# Fitting a nanobody to the surface of TsaB

One face of TsaB, a tRNA-modification protein from Rhodobacterales, combines helices with a neighboring loop and mixes hydrophobic side chains with arginines. A 124-residue nanobody covers this surface, mainly through its three binding loops, CDR1, CDR2 and CDR3.

Target sequence: MTLTLGFDSSAAHCAAALLKDGVVIARHSEDMSRGQAERLMPMLEELLAAQGVGWPDLTRIGVGTGPGNFTGIRIAVAAARGLALSLGIPALGVTTFEAIRMDAQGAAAVPAPQGLYHVEGQVGQIRTVAMETLNGATLPPEPAELAVRIARLASVKVPGARPAPLYLRPADAAPARDAPPTILT

Starting nanobody: QVQLQESGGGLVQPGSSLRLSCAASGFDFSEYEMHWVRQAPGKGPEWVSSIEAFFDFTNYATSVKGRFSISRDNPSKTLYLQMNSLRPEDSAVYYCARENPDSEEFGLDALDYRGQGTQVTVSS

Structure prediction before any mutation:
Amino acid sequence: MTLTLGFDSSAAHCAAALLKDGVVIARHSEDMSRGQAERLMPMLEELLAAQGVGWPDLTRIGVGTGPGNFTGIRIAVAAARGLALSLGIPALGVTTFEAIRMDAQGAAAVPAPQGLYHVEGQVGQIRTVAMETLNGATLPPEPAELAVRIARLASVKVPGARPAPLYLRPADAAPARDAPPTILT
Amino acid sequence: QVQLQESGGGLVQPGSSLRLSCAASGFDFSEYEMHWVRQAPGKGPEWVSSIEAFFDFTNYATSVKGRFSISRDNPSKTLYLQMNSLRPEDSAVYYCARENPDSEEFGLDALDYRGQGTQVTVSS
């Protein structure tokens, strides 16, 4: 028996879904512009309780890694990492692009600030464009369906590296990333 | 620029307590998971404890579980390590370290900055 919890806070929402043996048994979303850090864990607890399951019953965590709101992505990823560690189960990251493409062919687009869009035409090839140049790209589903797709993809991904945020910014604003200091044995 | 400054170390007898502090600046402290790492002379670094950014998840190495307690105060941008029932084996330089939230790595390999450290010596 598998039980996958999927969730996302990469945009103006908290969204979650519960997948049991490949079947969606719960989904929920709440619109909010702020307060995701305070609301996410209580909302997940409510979702589990409504289905009569507890945290120890989970076999996987799926989490949305964006792109999207910087702080919102980090909140969800931190929750997923913490739950995975405390429960001894894998956490799997799912980008919004991956979730879009679950049910659609072609380019995927995610809203960006100032009326722009991040568009992935080929996997890993992301451009930022204006709305009039979307050219038929598929947009994200509603938040509850986004969480469902995150749970479905996480339920079949091969566990490995921990989830990490997908941050995007305009090419002219991207800073060079310094190598981290190493604390070695 | 990211800065971490540890304090509170010293020379104590076995069974004593110490409280370490780490003052953070140059980043949004409340959004980062924070760690304590220690290094004894001639040994590699040893992870001690961690505390999550957004939630009350704390973790401890088996060697210190039940004796040490990590906490943070986000308004003052300060990380703490309460060390009780100290043993000679706890003698080390203790470092405050920040986790890189962008890293896919686990453990020590996920850390991006640390301070200069504070010496703890437990001697009978």
């Amino acid at each position: 028996m598998t039980l996958t919890l999927g969730f996302d806070s990469s945009a103006a929402h908290c969204a979650a879904a519960l997948l049991k043996d490949g079947v969606v048994i719960a989904r929920h979303s709440e619109d909010m512009s702020r307060g995701q850090a305070e609301r996410l864990m209580p909302m997940l607890e409510e979702l589990l309780a409504a289905q009569g399951v507890g945290w120890p019953d989970l076999t996987r965590i799926g989490v949305g890694t964006g792109p999207g709101n910087f702080t919102g992505i980090r909140i969800a990823v931190a929750a997923a990492r913490g739950l995975a560690l405390s429960l001894g189960i894998p956490a799997l990251g799912v980008t919004t692009f991956e979730a879009i493409r679950m049910d659609a062919q072609g380019a995927a687009a995610v809203p960006a600030p100032q009326g722009l869009y991040h568009v992935e035409g080929q996997v890993g090839q992301i451009r930022t464009v204006a709305m009039e140049t979307l050219n038929g790209a598929t947009l994200p589903p509603e938040p509850a369906e986004l969480a469902v797709r995150i749970a479905r993809l996480a339920s079949v991904k091969v566990p490995g590296a921990r989830p990490a945020p997908l941050y995007l910014r305009p090419a002219d604003a991207a800073p060079a990333r310094d190598a981290p200091p190493t604390i070695l044995t | 620029q990211v800065q971490l400054q540890e304090s509170g170390g010293g020379l104590v007898q076995p069974g004593s307590s110490l409280r370490l502090s780490c003052a953070a600046s140059g980043f949004d402290f409340s959004e980062y998971e924070m760690h304590w790492v220690r290094q004894a002379p001639g040994k590699g670094p040893e992870w001690v404890s961690s505390i999550e950014a957004f939630f009350d998840f704390t973790n401890y190495a088996t060697s210190v579980k039940g004796r040490f307690s990590i906490s943070r105060d986000n308004p003052s941008k300060t990380l703490y390590l309460q060390m009780n029932s100290l043993r000679p084996e706890d003698s080390a330089v203790y470092y405050c370290a920040r986790e890189n939230p962008d890293s896919e790595e686990f453990g020590l390999d996920a850390l991006d900055y640390r301070g200069q450290g504070t010496q703890v010596t437990v001697s009978s």

Each design makes one swap in the incumbent, the best nanobody so far, and is compared with it. Numbering runs sequentially along each chain, with no antibody scheme. All structures and binding effects here are computed estimates that await experimental confirmation.

## CDR3 beside the target's arginines

The first design changes serine 103 to tyrosine. The serine makes backbone hydrogen bonds with the target's Arg81 and Arg162. As modeled, the swap appears to impair binding severely. No reliable pose emerges, so crowding by the ring is only a plausible explanation.

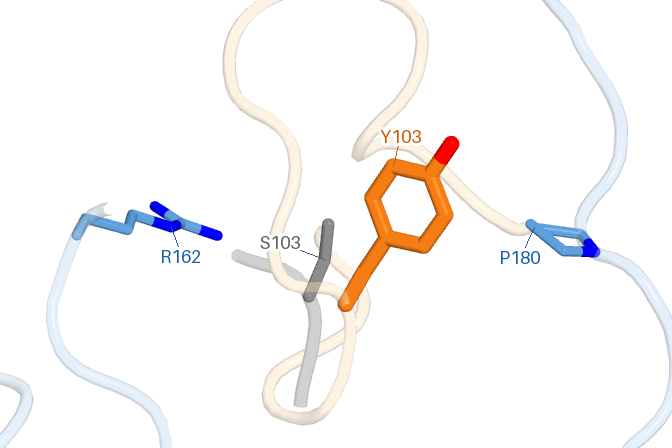
Serine 103 (gray) to tyrosine (orange), overlaid on the earlier pose, with target Arg162 and Pro180 in blue. Here and below, any dashes link polar atoms that lie close in one sampled model; some don't hold up in repeat predictions, and the text doesn't count them.

Changing serine 103 to tryptophan replaces the same link to those two arginines. With this swap, the predicted interaction is undermined. The nanobody's placement is again uncertain. Bulk may be unwelcome, though size cannot be everything, since tryptophan costs less than the smaller tyrosine.

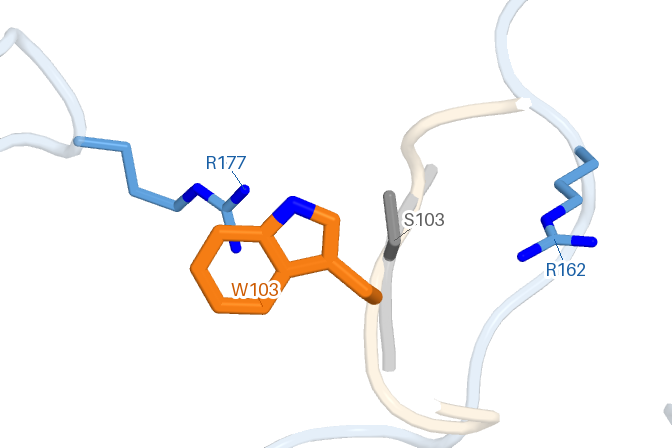
Serine 103 to tryptophan, with target Arg162 and Arg177.

## CDR2 and the helical patch

Next comes phenylalanine 55 to tryptophan, at a ring that rests against the target's Met41, Ile75, Ala78 and Ala79. In predicted binding, this variant is greatly impaired. There is no trustworthy pose to inspect, but a hydrophobic patch that accommodates phenylalanine may lack room for a double ring.

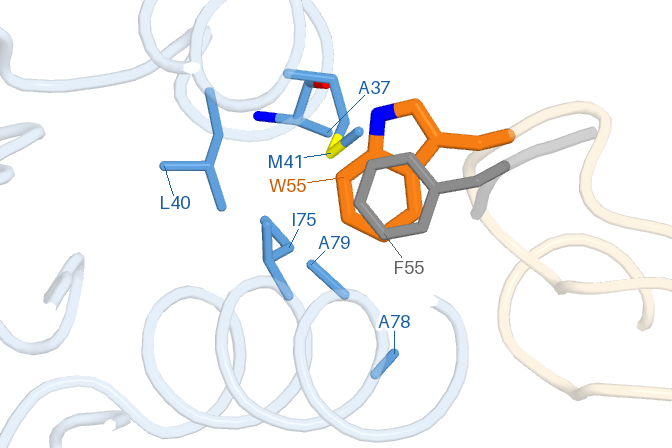
Phenylalanine 55 to tryptophan, with target Ala37, Leu40, Met41, Ile75, Ala78 and Ala79.

Next door, aspartate 56 to glycine alters a residue with no consistent target contact. The modeled swap appears to enhance binding, and this design becomes the incumbent. Glycine makes no lasting contact either, and the nanobody's Phe57 loses touch with target Leu83. The contacts do not explain the gain; perhaps glycine eases a turn in the loop.

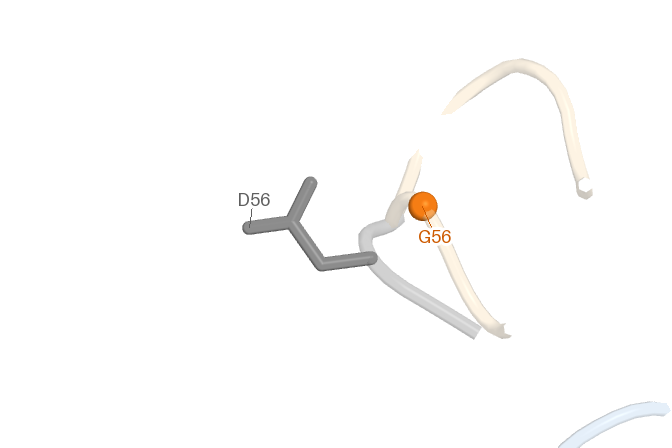
Aspartate 56 to glycine, with no target residue close enough to draw.

## CDR3 along the target's loop

Alanine 110 to aspartate puts a charge where the nanobody only grazes target Arg162. Because of the swap, the computed interaction is badly undermined. Asp110 lies against Arg162 and forms a salt bridge with it, but the nanobody's Asp102 loses a hydrogen bond to target Tyr167. The new ion pair may not repay the cost of fitting in a larger, charged group.

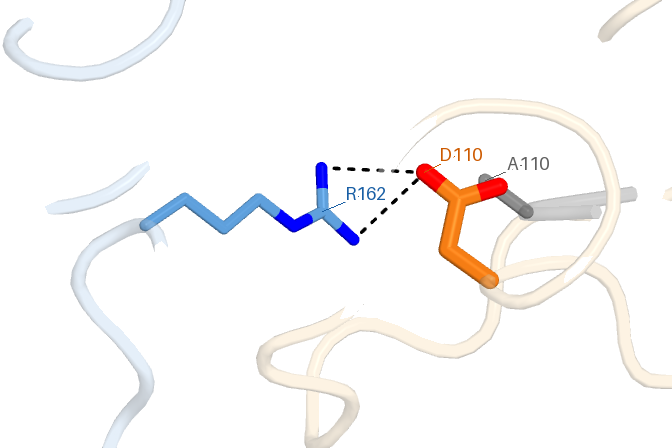
Alanine 110 to aspartate, with target Arg162.

Glutamate 105 to tyrosine changes a residue that has a backbone hydrogen bond with target Arg162. Binding-wise, the variant is predicted to be much worse. That bond survives, while the one between nanobody Asp102 and target Tyr167 disappears. Removing negative charge near an arginine-rich surface may also hurt.

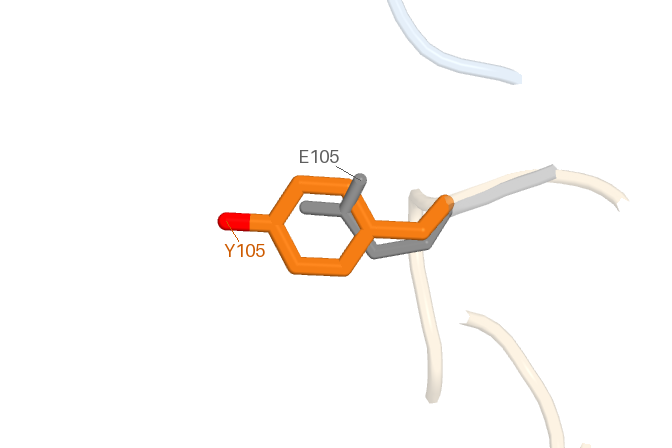
Glutamate 105 to tyrosine, with no target residue near enough to show.

Glutamate 99 to glutamine alters the nanobody's salt-bridge partner for target Arg81 and Arg162. In the model, this appears to weaken binding sharply. No dependable pose results, but glutamine keeps roughly the same shape without the charge, which suggests that the charge is what matters.

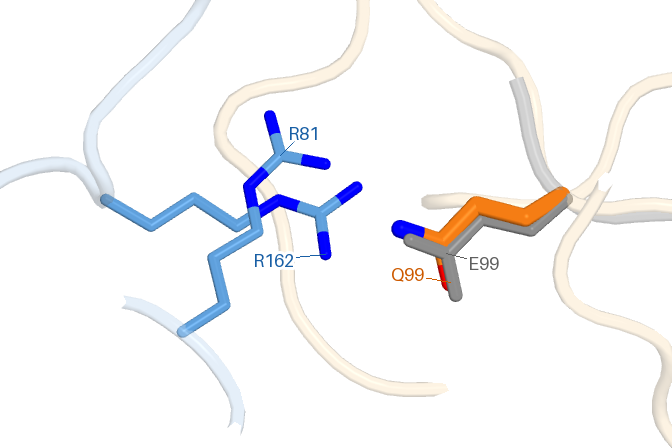
Glutamate 99 to glutamine, overlaid on the earlier pose, with target Arg81 and Arg162.

Aspartate 102 to phenylalanine replaces a residue that touches and hydrogen-bonds to target Tyr167. Owing to this swap, the predicted interaction is reinforced, and Phe102 joins Gly56 in the incumbent. The ring gives up the hydrogen bond but nestles against the target's Phe70, Pro165 and Tyr167, a largely nonpolar cluster that probably suits it better than a carboxylate. Nanobody Glu31 also gains contacts with target Thr71 and Arg74.

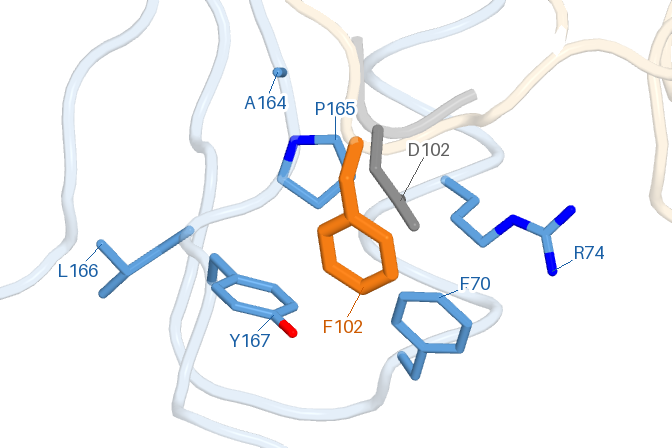
Aspartate 102 to phenylalanine, with target residues including Phe70, Pro165 and Tyr167.

Phenylalanine 106 to proline removes an aromatic ring that leans on target Arg162. For binding, the variant is computed to be improved, and it becomes the incumbent. Proline only brushes Arg162, and the nanobody shifts on the target. Since direct contact shrinks, the benefit may come from proline holding CDR3 in a favorable shape.

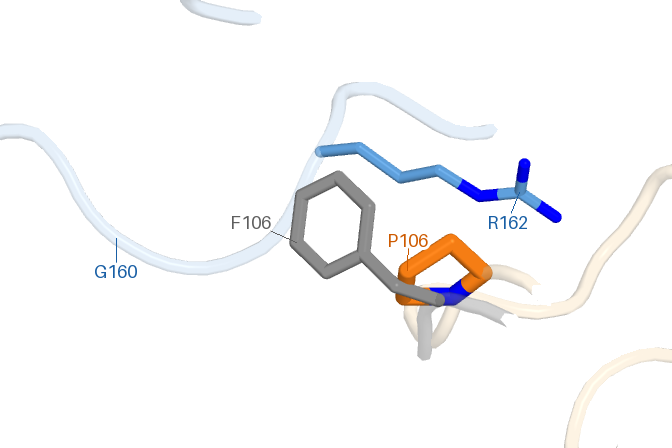
Phenylalanine 106 to proline, with target Gly160 and Arg162.

## The helical surface from Thr71 to Gly82 of the target

In CDR2, phenylalanine 57 to leucine changes the side chain lying over target Gly82. The modeled swap appears to impair binding. Leucine hardly reaches that glycine, suggesting that a broad, flat ring better covers a spot where the helix has no side chain.

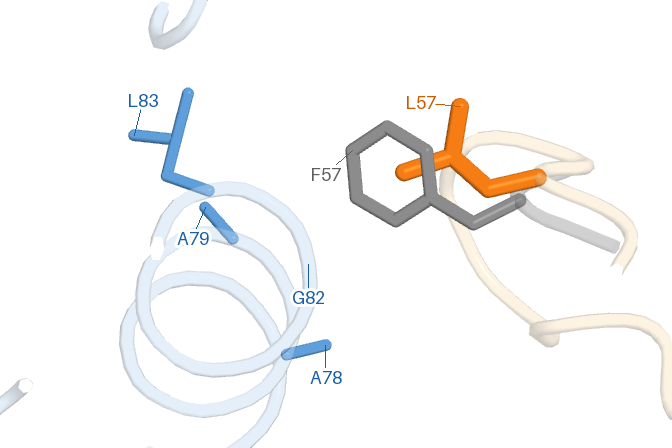
Phenylalanine 57 to leucine, with target Ala78, Ala79, Gly82 and Leu83.

In CDR1, tyrosine 32 to leucine replaces a ring set against target Arg74. As a result, the predicted interaction is heavily undermined. Leucine makes only glancing contact, and nanobody Pro101 loses both its packing against Arg74 and its backbone hydrogen bond with target Arg81. Aromatic rings pair well with arginine, and this one may also brace CDR3.

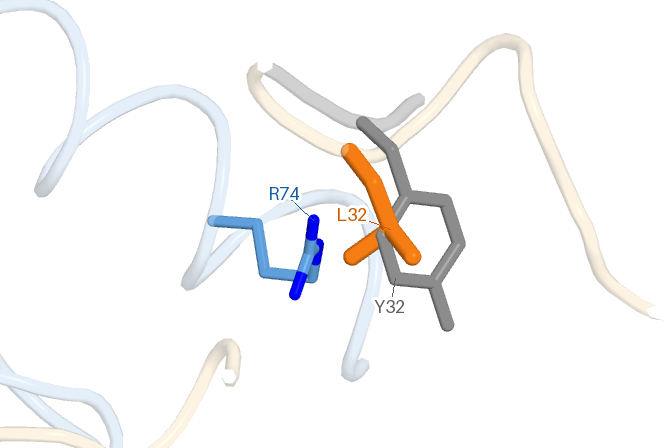
Tyrosine 32 to leucine, with target Arg74.

Proline 101 to isoleucine changes that same CDR3 partner of target Arg74 and Arg81. In terms of expected binding, the variant is impaired. Isoleucine keeps both interactions and also reaches target Phe70, so the contacts do not account for the loss. Proline's rigidity may be worth more than the extra packing.

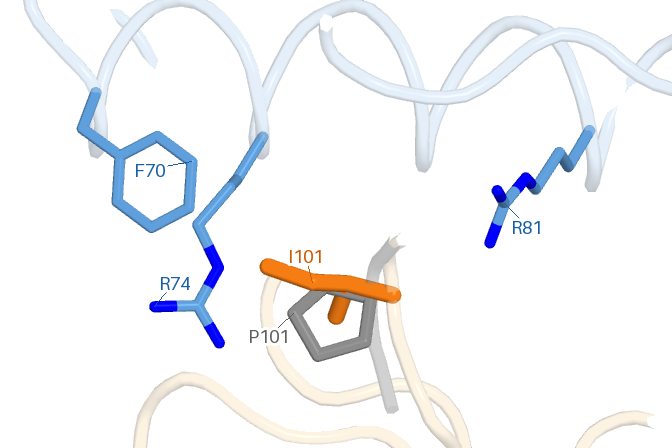
Proline 101 to isoleucine, with target Phe70, Arg74 and Arg81.

Glutamate 31 to asparagine alters a residue that touches and hydrogen-bonds to target Thr71 while making a salt bridge and a backbone hydrogen bond with target Arg74. When modeled, the swap appears to weaken binding. Only the backbone bond remains, probably because asparagine lacks both the reach and the charge.

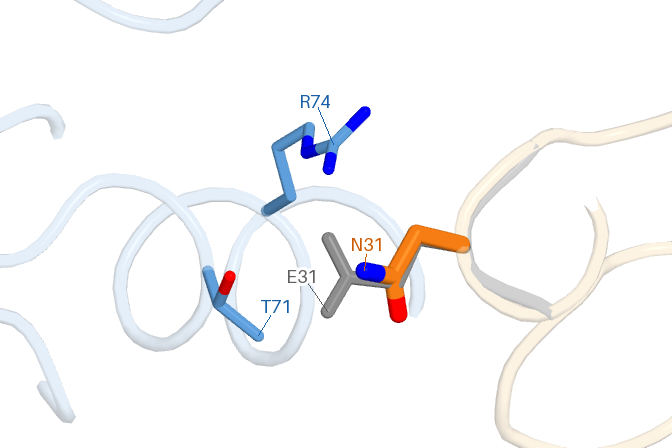
Glutamate 31 to asparagine, with target Thr71 and Arg74.

## CDR3 around the target's Arg162

Alanine 110 to tryptophan returns to the small residue that skims target Arg162. With this swap, the computed interaction is greatly undermined. Tryptophan makes scarcely any contact with the arginine either, the pose moves, and nanobody Glu105 loses its backbone hydrogen bond to it. Together with the aspartate result, this suggests that position 110 needs to stay small.

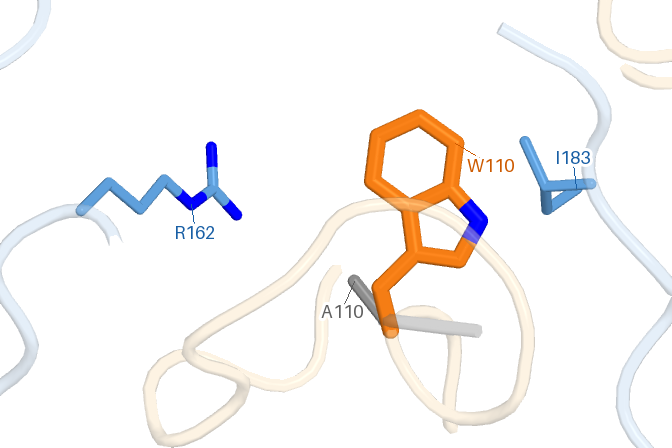
Alanine 110 to tryptophan, with the old binder overlaid on the new pose beside target Arg162 and Ile183.

Serine 103 to threonine adds a methyl group to the residue bonded to target Arg81 and Arg162. Binding-wise, the variant is predicted to be impaired. Thr103 keeps only the Arg81 bond. Nanobody Pro101 gains contact with target Phe70 but loses its own bond to Arg81, and nanobody Glu104 loses its backbone pairing with Arg162. Even a small branch seems to disturb this network.

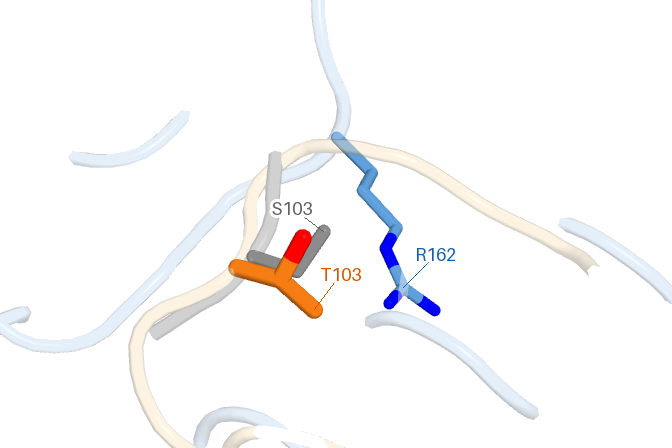
Serine 103 to threonine, with target Arg162.

Asparagine 100 to arginine changes a residue in faint contact with target Arg162. The modeled swap appears to damage binding severely. Arg100 finds no steady partner and the pose shifts. Despite some new packing elsewhere, nanobody Glu31 and Tyr32 come away from target Thr71 and Arg74, respectively. A long, positive side chain probably sits poorly among the target's arginines.

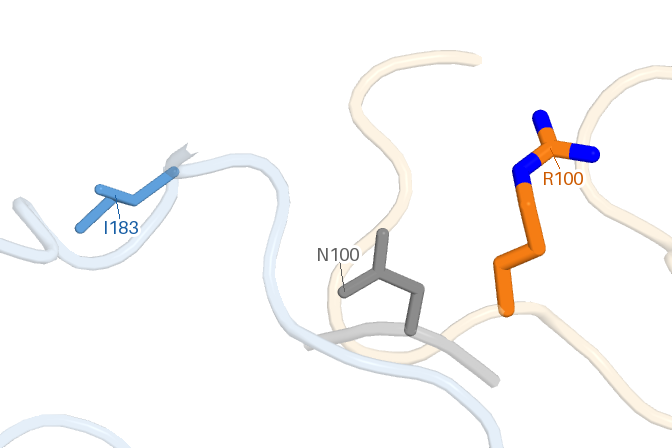
Asparagine 100 to arginine, with target Ile183.

Serine 103 to methionine puts a flexible, unbranched chain at the link to target Arg81 and Arg162. Due to this swap, the predicted interaction is undermined. Met103 retains only the Arg162 bond, and nanobody Glu105 loses its bond to that arginine. Every replacement tried here is larger than serine, so limited room is a reasonable inference.

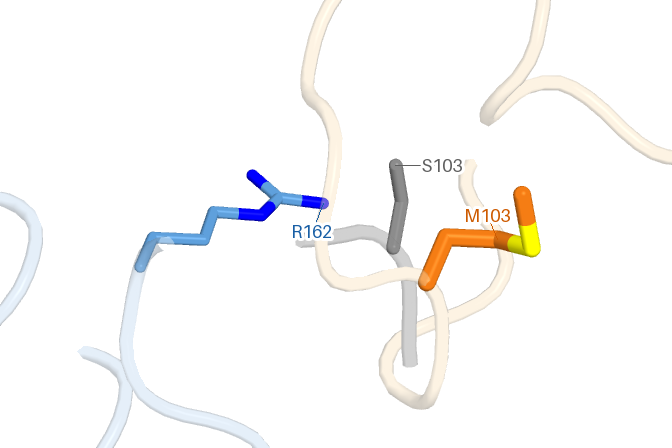
Serine 103 to methionine, with target Arg162.

## What this surface wants from a binder

The best design overall carries three swaps: aspartate 56 to glycine, aspartate 102 to phenylalanine and phenylalanine 106 to proline. It is predicted to bind far better than the starting nanobody, and its interface is modeled with confidence.

Final nanobody: QVQLQESGGGLVQPGSSLRLSCAASGFDFSEYEMHWVRQAPGKGPEWVSSIEAFFGFTNYATSVKGRFSISRDNPSKTLYLQMNSLRPEDSAVYYCARENPFSEEPGLDALDYRGQGTQVTVSS

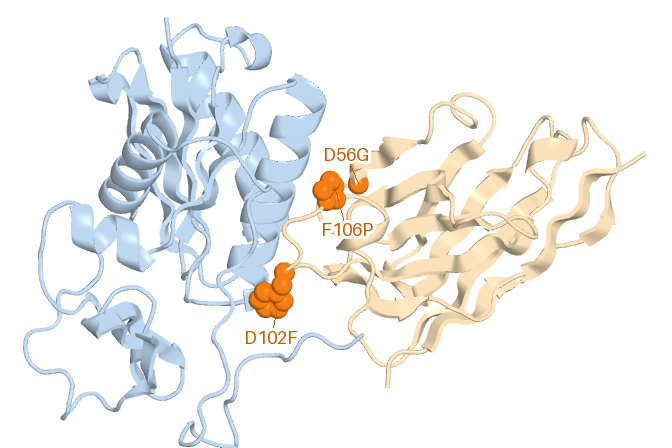
The final complex, with the target pale blue, the nanobody pale orange and the swapped side chains as orange spheres.

The predictions favor acidic side chains placed to meet the target's arginines: the binder's Glu99 for Arg81 and Arg162, and its Glu31 for Arg74. They also favor aromatic rings matched to the surface. The binder's Tyr32 lies against target Arg74, its Phe55 covers the patch around Met41 and Ile75, its Phe57 covers Gly82, and its Phe102 meets Phe70, Pro165 and Tyr167.

Loop shape appears to matter as well. In the binder, the predictions prefer glycine at 56, proline at 101 and 106, and the small Ser103 and Ala110, with Glu105 retained and the backbone hydrogen bonds to target Arg81 and Arg162 intact. They argue against extra bulk at binder positions 55, 103 and 110, arginine at 100, and removing the acids at 31, 99 or 105. They also caution against judging a swap by its new contacts alone, since even an added salt bridge can come with much weaker predicted binding.